The target is a MaoC-like domain-containing protein.

Target sequence: MTQHSVLFQTEQIAAYARASGDMNPIHLDEKFARSVGLPGVIAHGMLQMSIAAVVAGKAAGGPQRLRRFACRFAGMVEPGDTVTFSAEPTEPGRLQVRAVNQHGDVILTKAYAEFEPGLPPLDDDDAA

Starting minibinder sequence: MLEITAESNDGGTGTISINGKKLSQESKTMIARQLLAGEVLKQFSDKNFDEEKLKKAVKQLKEMFEKSGIDTSKIDLKKIYKDIKKEIQ

The two are predicted to dock like this:
């Protein structure tokens, strides 16, 4: 199982906004975020997805092996949250992907990756 | 060919596809920039930061995007590094 934990802080979210070009004020302005019904600024969905996809790519033996990555955003990520992203093999060419915060809240659901099926696993059936 | 899909659980369904026919080349480049920015942030946020691991990870992502027909030359990696270093350090 490949996993990586990220502590999301306000400065990291702001850094991502500038670097990615997604400057939506729900990620940058506490008063604006609260005015639209959010608890404060929140991390970008794309930032969360990018981290999950990279973890999946590592589990697949390299990002170039990924053929499909899919997820659904089930929870918001706020400054101070630590999210653990994980990927583990379920069957040849397929990974289960998970993201859970420090309270056990599910951040990503229905998350999975598929990777290039033509590459043999290290100790799978084609080694025989 | 890489497909990337994301959906909102709260009744909004968003699908993002790098190889999908509905996305313009400008939109595909923007998504690639967002994914590269995410990887750079992830690397700089690691307490065991290693510049060679960052370079390798970025190279692998750029190769993946280029294999999928996305021109990464328009993505300003120097700006991405600068923006993230400024806020993280």
């Amino acid at each position: 199982m490949t996993q990586h934990s990220v502590l999301f802080q306000t400065e990291q979210i702001a850094a991502y906004a500038r670097a990615s070009g997604d400057m939506n004020p729900i990620h940058l302005d506490e008063k604006f975020a609260r005015s639209v019904g959010l608890p404060g600024v929140i991390a970008h969905g794309m930032l969360q997805m990018s981290i999950a996809a990279v973890v999946a790519g590592k589990a697949a033996g390299g990002p170039q092996r990924l053929r499909r990555f899919a997820c659904r955003f089930a929870g918001m990520v706020e400054p101070g949250d630590t999210v653990t992203f994980s990927a583990e093999p379920t069957e040849p060419g397929r990974l289960q992907v998970r993201a859970v915060n420090q309270h056990g809240d599910v951040i990503l659901t229905k998350a999975y990756a598929e990777f290039e099926p033509g590459l043999p696993p290290l100790d799978d059936d084609d080694a025989a | 060919m890489l497909e990337i899909t994301a959906e909102s659980n709260d009744g909004g369904t968003g699908t993002i596809s790098i190889n999908g026919k509905k996305l313009s080349q400008e939109s595909k480049t923007m998504i690639a920039r967002q994914l590269l920015a995410g990887e750079v942030l992830k690397q700089f946020s690691d307490k065991n930061f290693d510049e060679e691991k960052l370079k390798k990870a970025v190279k692998q992502l750029k190769e993946m995007f280029e294999k999928s027909g996305i021109d990464t030359s328009k993505i300003d990696l120097k700006k991405i590094y600068k923006d993230i270093k400024k806020e993280i350090q």

Nothing here rests on measurement; every structure and every effect on binding is predicted.

Q: Does K42F, in the binder's first helix, reduce its predicted hold on the target?

A: No, the predicted hold becomes much firmer. The lysine lies against the target's H4 and V54, and the phenylalanine keeps these while also reaching I51 and K58. A broad nonpolar ring probably suits this largely hydrophobic patch better than a flexible, charged chain. The binder's R33 also gains a hydrogen bond to the backbone of the target's R18. This variant becomes the parent sequence, the one on which further substitutions are made.

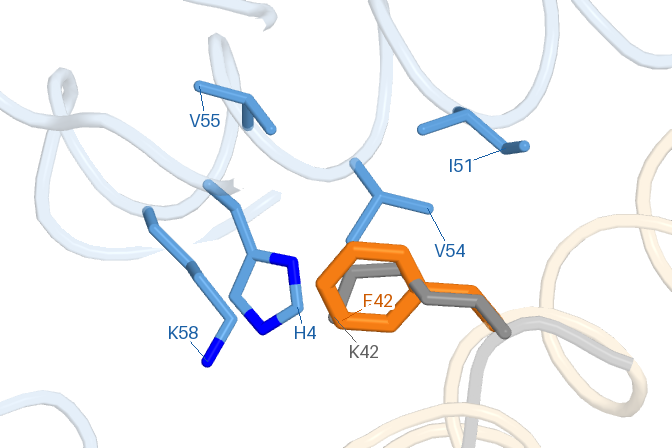
K42F beside the target's H4, I51, V54, V55 and K58, with the old side chain gray, the new one orange and target residues blue. The close-ups each come from a single predicted structure, whose polar contacts are dashed; the description keeps to bonds found in a majority of the models.

Q: Any predicted binding penalty from T5I, in the binder's first strand?

A: None; it's a predicted bonus. The threonine touches the target's A70 and makes backbone hydrogen bonds with F69 and C71. The isoleucine gives up those bonds and rests against R68 and A70. The pose shifts, and the binder's L2 leaves the target's L66 and R67 to pair with F73, at the other end of that target strand. The gain may owe as much to this new pairing as to the added nonpolar surface. T5I joins the parent sequence.

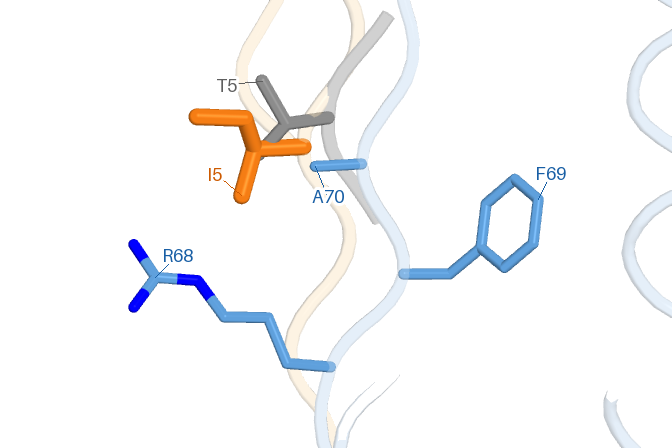
T5I with the target's R68, F69 and A70.

Q: Is predicted binding lower or higher after G11S and D83I together?

A: Higher. Binder position 11, in a loop, makes no steady target contact as glycine or serine. Position 83, in the third helix, lies against the target's R18 and A19 before and after. Isoleucine may be a better neighbor for the alanine and the hydrocarbon part of the arginine, but neither substitution is tested alone, so the credit cannot be assigned. Both enter the parent sequence.

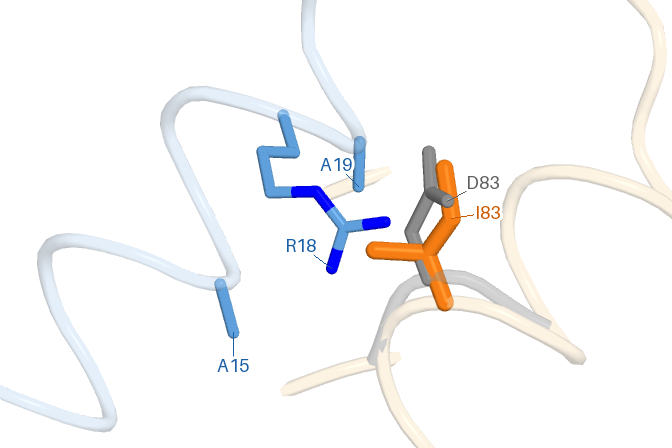
D83I with the target's A15, R18 and A19.

Q: In which direction do D10G and Q60I push predicted binding?

A: Downward. The binder's loop residue D10 forms a salt bridge with the target's R67, which glycine cannot replace. In the second helix, I60 keeps the glutamine's contacts with the target's P63 and L122 and adds Q64. Meanwhile the binder's L2, I4 and A6 lose their backbone hydrogen bonds to the target strand. This pair alone cannot tell us which substitution is responsible, and the parent sequence stays as it is.

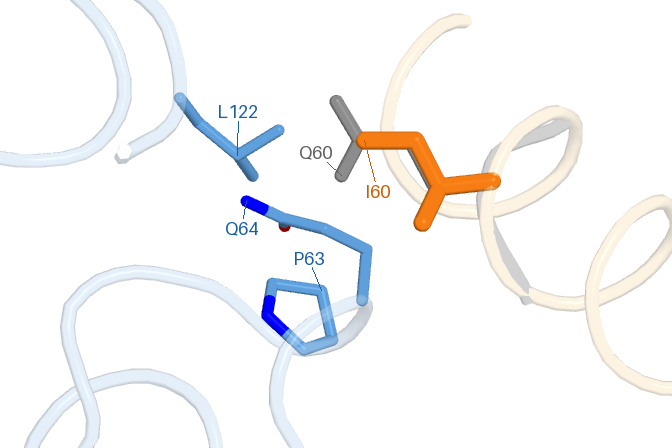
Q60I with the target's P63, Q64 and L122.

Q: Does D10G by itself loosen the predicted hold?

A: Yes, the modelled hold is reduced. The salt bridge with the target's R67 dwindles to a glancing contact, and the binder's S8 loses its hydrogen bond to the backbone of the target's L66. D10G thus suffices for a loss without Q60I, perhaps because the aspartate anchors this end of the binder's strand. It is not kept.

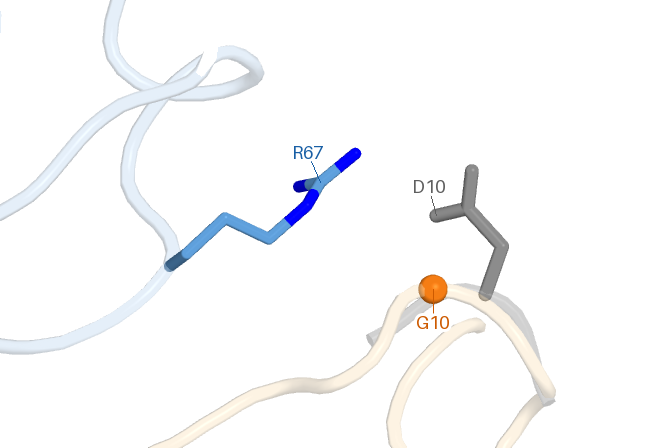
D10G with the target's R67.

Q: Any predicted penalty from D10L?

A: Yes, a large one. The leucine abandons the target's R67 and settles against M76. The binder's E3 now pairs with the target's R67, while its L2 loses the backbone bond to F73, so the strand is aligned differently. Glycine and leucine both lack the negative charge, which suggests that the salt bridge helps fix the alignment. The parent sequence keeps D10.

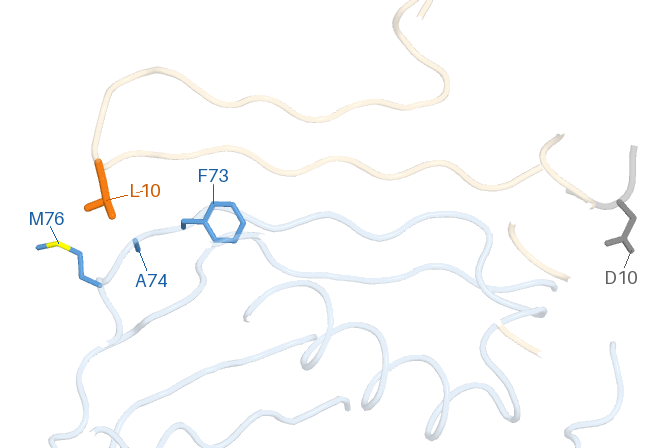
D10L with the target's F73, A74 and M76, the old binder laid onto the new pose.

Q: Is binding expected to be lower or higher after S8G?

A: Neither; essentially the same. This residue in the binder's first strand loses its side-chain hydrogen bond to the backbone of the target's L66 but keeps its backbone pairing with R67. The main chain seems to do the useful work here, and glycine still supplies that. With nothing gained, the parent sequence retains serine.

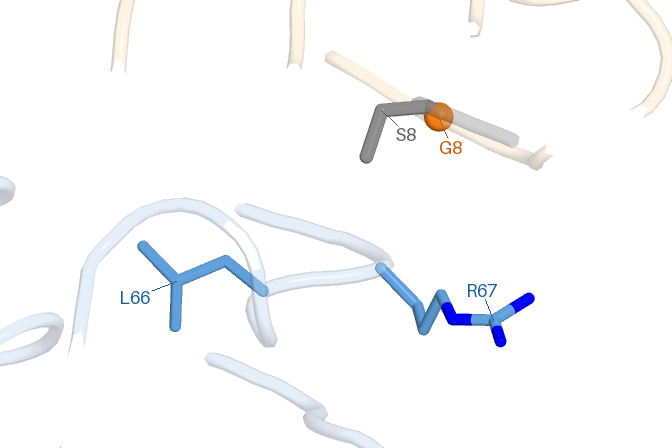
S8G with the target's L66 and R67.

Q: Which way do I4A and D10E move computed binding?

A: Sharply downward. The binder's I4 sits against the target's M49 and F73 and pairs with the backbone of C71, whereas alanine makes no steady contact. E10 keeps the negative charge but not the salt bridge with the target's R67. Lost hydrophobic bulk, a poorly placed carboxylate or both could be responsible. Neither substitution is carried forward.

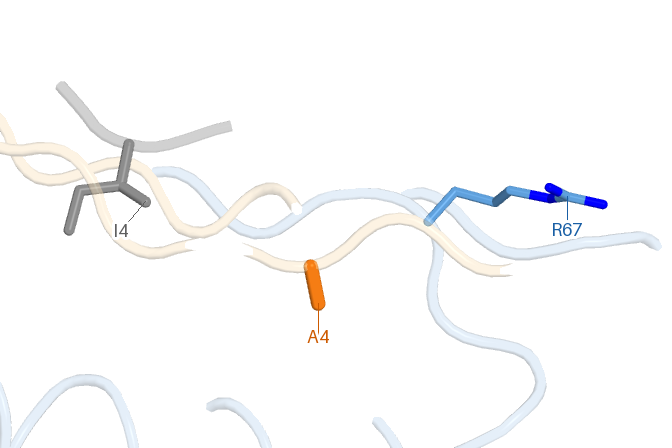
I4A with the target's R67, the old binder laid onto the new pose.

Q: Does I31K, in the binder's first helix, weaken the modelled grip?

A: Yes, the modelled grip is greatly reduced. Isoleucine nestles against the target's M46, which lysine only grazes, and the binder's M1 loses touch with the target's R72. A methionine offers nothing to offset a positive charge, so this spot probably calls for a nonpolar partner. I31 stays.

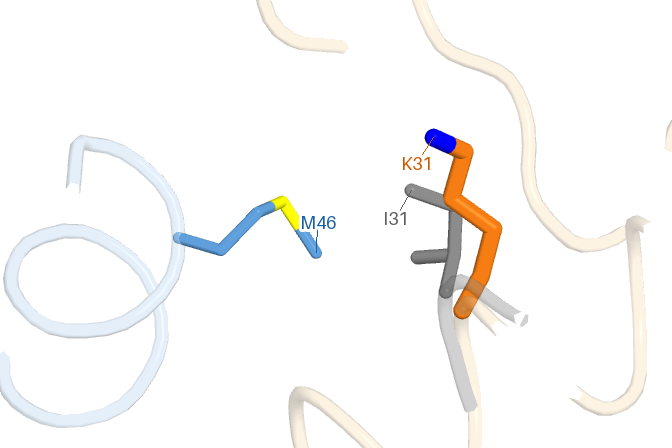
I31K with the target's M46.

Q: Is there a predicted cost to I80W, in the binder's third helix?

A: Yes, a heavy one. The isoleucine's nonpolar contact with the target's A19 gives way to a hydrogen bond from tryptophan to that residue's backbone. The binder's nearby I83 also loses contact with the target's R18. The large ring may crowd a place where a compact side chain fits closely. The parent sequence is unchanged.

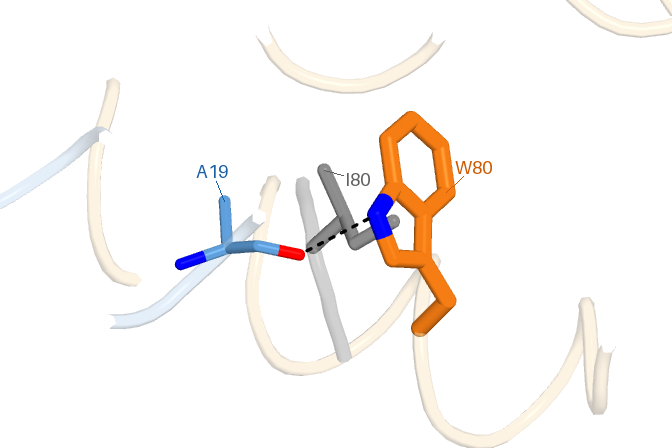
I80W with the target's A19.

Q: Is predicted binding lower or higher with A6P and Q60I?

A: Much lower. A6, in the binder's first strand, pairs with the backbone of the target's F69, but proline scarcely meets it. I60 touches the target's P63 and L122 just as glutamine does. The pose shifts, and the binder's L2 loses its pairing with the target's F73. Proline has no amide hydrogen to donate and is the likelier culprit, although this variant does not isolate it. Both are dropped.

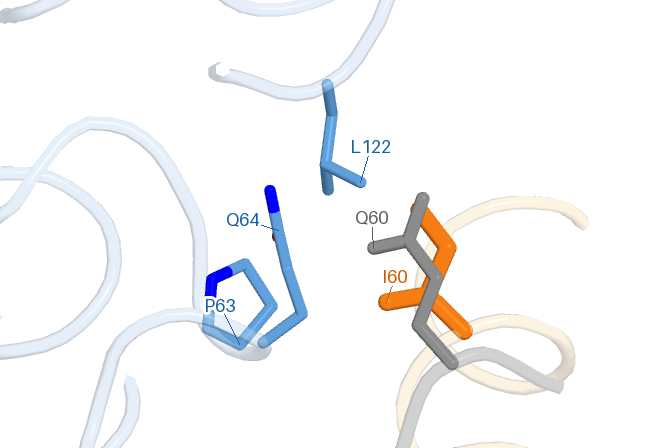
Q60I with the target's P63, Q64 and L122.

Q: In which direction does N9F push predicted binding?

A: Downward. Neither asparagine nor phenylalanine makes a steady target contact from this binder loop position. Farther away, the binder's M1, L2 and E3 lose interactions with the target's A74, F73 and R72, respectively, while the helices pick up contacts with V54, K58 and Q64. The effect appears indirect, possibly through the shape of the loop. N9 remains.

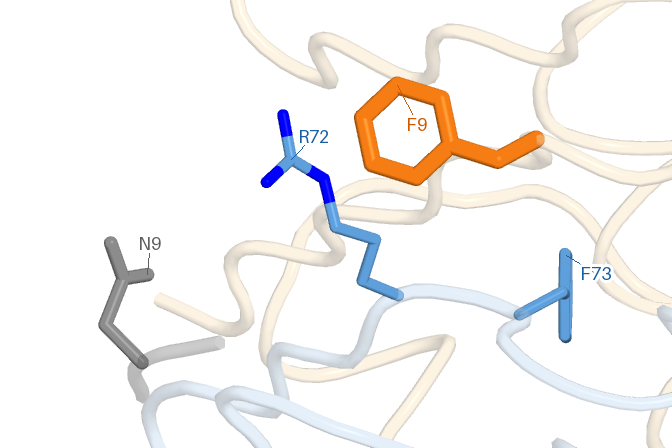
N9F with the target's R72 and F73, the old binder laid onto the new pose.

Q: Do E39L and M64L reduce the binder's predicted hold?

A: Yes, the predicted hold is much weaker. In the binder's first helix, E39 only brushes the target's S50 and V54, while L39 makes fuller contact with V54. In the second helix, M64 skims the target's P63 and L66, while L64 leans on Q64. These closer contacts do not explain the loss, and the blame cannot be divided between them. Neither is adopted.

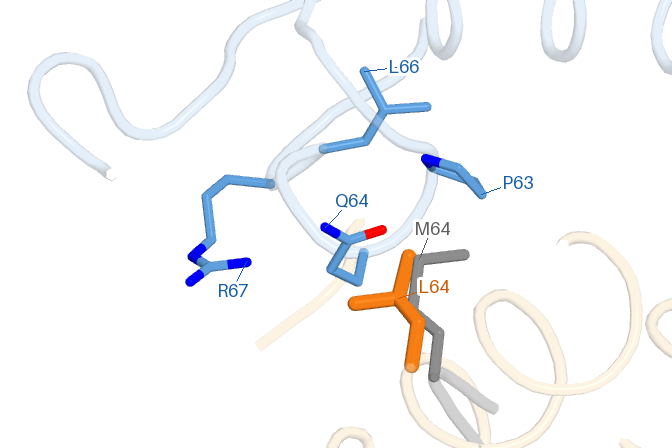
M64L with the target's P63, Q64, L66 and R67.

Q: Any computed binding penalty from A6R?

A: Yes, a large penalty. The alanine's backbone pairing with the target's F69 disappears, the arginine finds no steady partner, and the pose shifts. The binder's L2 also comes away from the backbone of the target's F73. Arginine, unlike proline, can donate a backbone hydrogen bond, so its bulk or charge may be the obstacle. Both replacements tried here accompany disrupted strand pairing, and the parent sequence keeps alanine.

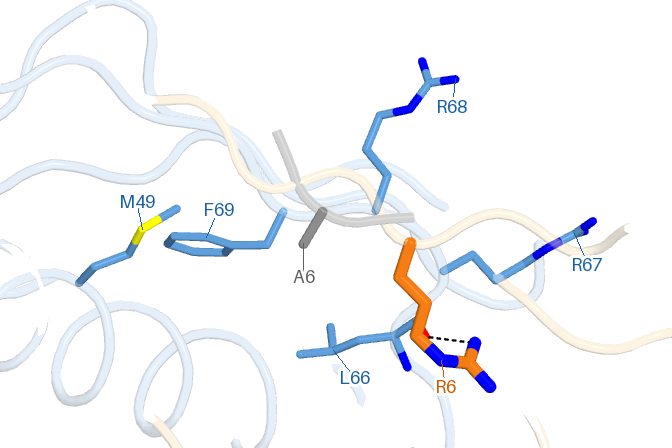
A6R with the target's M49, L66, R67, R68 and F69.

Q: Is modelled binding lower or higher after I4V and T15K?

A: Far lower. The binder's V4 preserves the isoleucine's contacts with the target's M49 and F73 and its backbone pairing with C71. Position 15, in the binder's second strand, has no steady target contact before or after. The contacts leave the loss unexplained. Valine might fill the space less well, or lysine might disturb the binder's own sheet. Both are set aside.

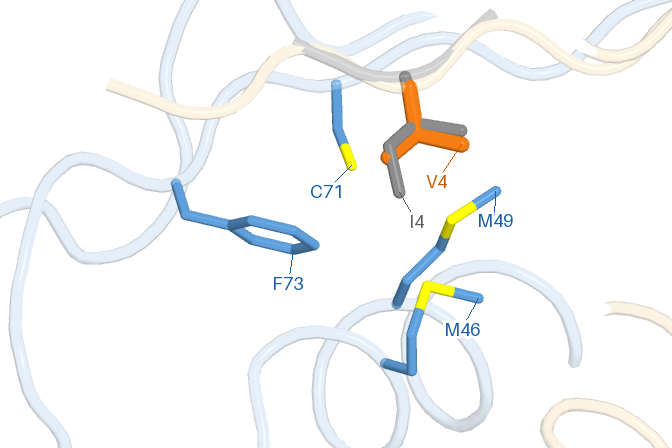
I4V with the target's M46, M49, C71 and F73.

Q: Where does L35D send predicted binding?

A: Steeply downward. From the binder's first helix, leucine lies against the target's M46 and S50. Aspartate makes no steady contact, the pose shifts, and the binder's R33 loses its side-chain contact with the target's S20. Burying a carboxylate without a countercharge is costly, which plausibly explains the rearrangement. L35 is retained.

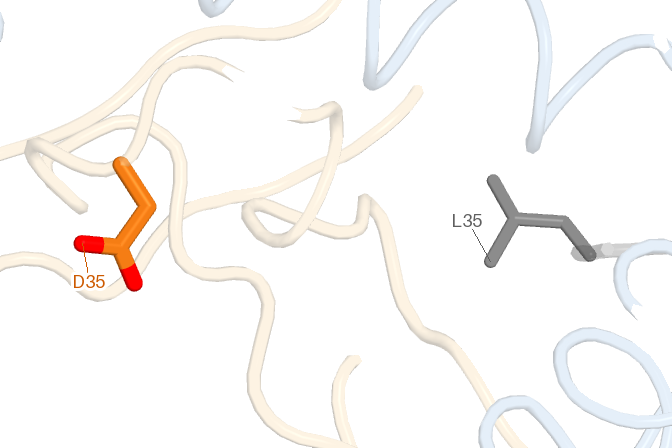
L35D, with the old binder laid onto the new pose and no target residue close enough to draw.

Q: Does L41N, also in the binder's first helix, loosen the expected hold?

A: Yes, the expected hold is greatly reduced. Leucine fits against the target's Q12, Y16 and L47. Asparagine still touches Y16 and L47 and makes hydrogen bonds to both the backbone and side chain of Q12. Those bonds probably fail to repay the cost of taking a polar group out of water and giving up hydrophobic surface. The parent sequence keeps leucine.

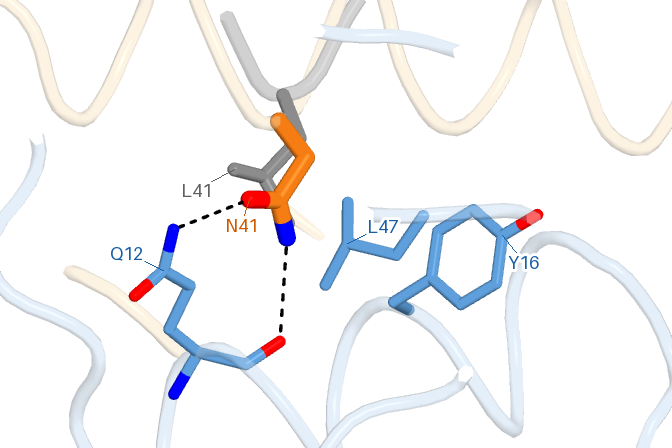
L41N with the target's Q12, Y16 and L47.

Q: Any predicted penalty from Q34R, in the same helix?

A: Yes, a large one. Arginine preserves the glutamine's backbone hydrogen bond to the target's Y16 and its contacts with S20 and M46, and adds a salt bridge with D22. The contacts give no reason for the decline, though the longer, charged side chain may be hard to accommodate. Q34 stays.

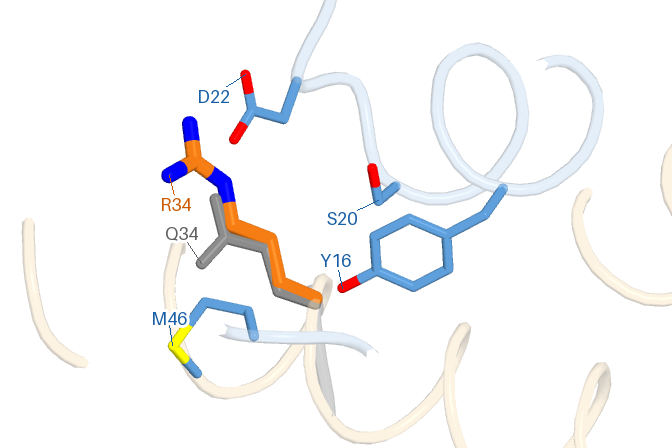
Q34R with the target's Y16, S20, D22 and M46.

The best design overall carries T5I, G11S, K42F and D83I. It is predicted to bind far better than the starting minibinder, and its modelled interface is confident.

Final sequence: MLEIIAESNDSGTGTISINGKKLSQESKTMIARQLLAGEVLFQFSDKNFDEEKLKKAVKQLKEMFEKSGIDTSKIDLKKIYKIIKKEIQ

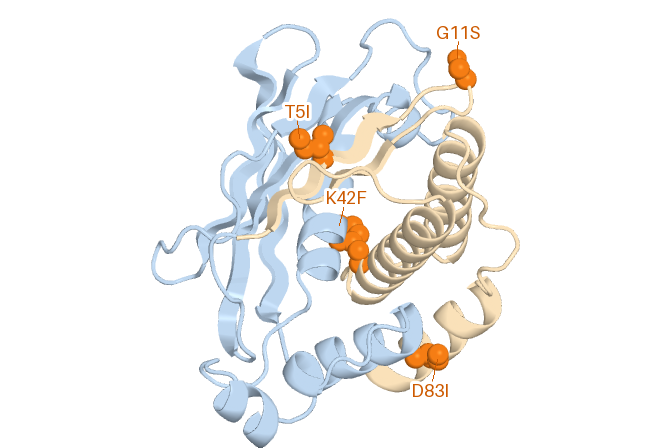
The whole final complex, with the target pale blue, the binder pale orange and the side chains that differ from the start shown as orange spheres.

For this target, the predictions favor a binder that combines strand pairing with hydrophobic helix contacts. The binder's L2, I4, A6 and S8 pair with the backbone of the target's F73, C71, F69 and R67, respectively. Along that binder strand, the favored design has isoleucine at positions 4 and 5 and a small alanine at 6, while position 8 tolerates glycine. Just beyond it, D10 supplies a negative charge for the target's R67.

On the binder's first helix, the predictions favor nonpolar side chains at 31 and 35 against the target's M46, leucine at 41 against Y16 and L47, and an aromatic ring at 42 against H4, I51 and V54. They also prefer glutamine to arginine at binder position 34. On the third helix, compact I80 suits the target's A19, as I83 may too.

They argue against charged or polar replacements at the binder's hydrophobic positions, tryptophan at 80, phenylalanine at 9, and substitutions that upset the strand pairing. An extra hydrogen bond or salt bridge does not by itself improve predicted binding.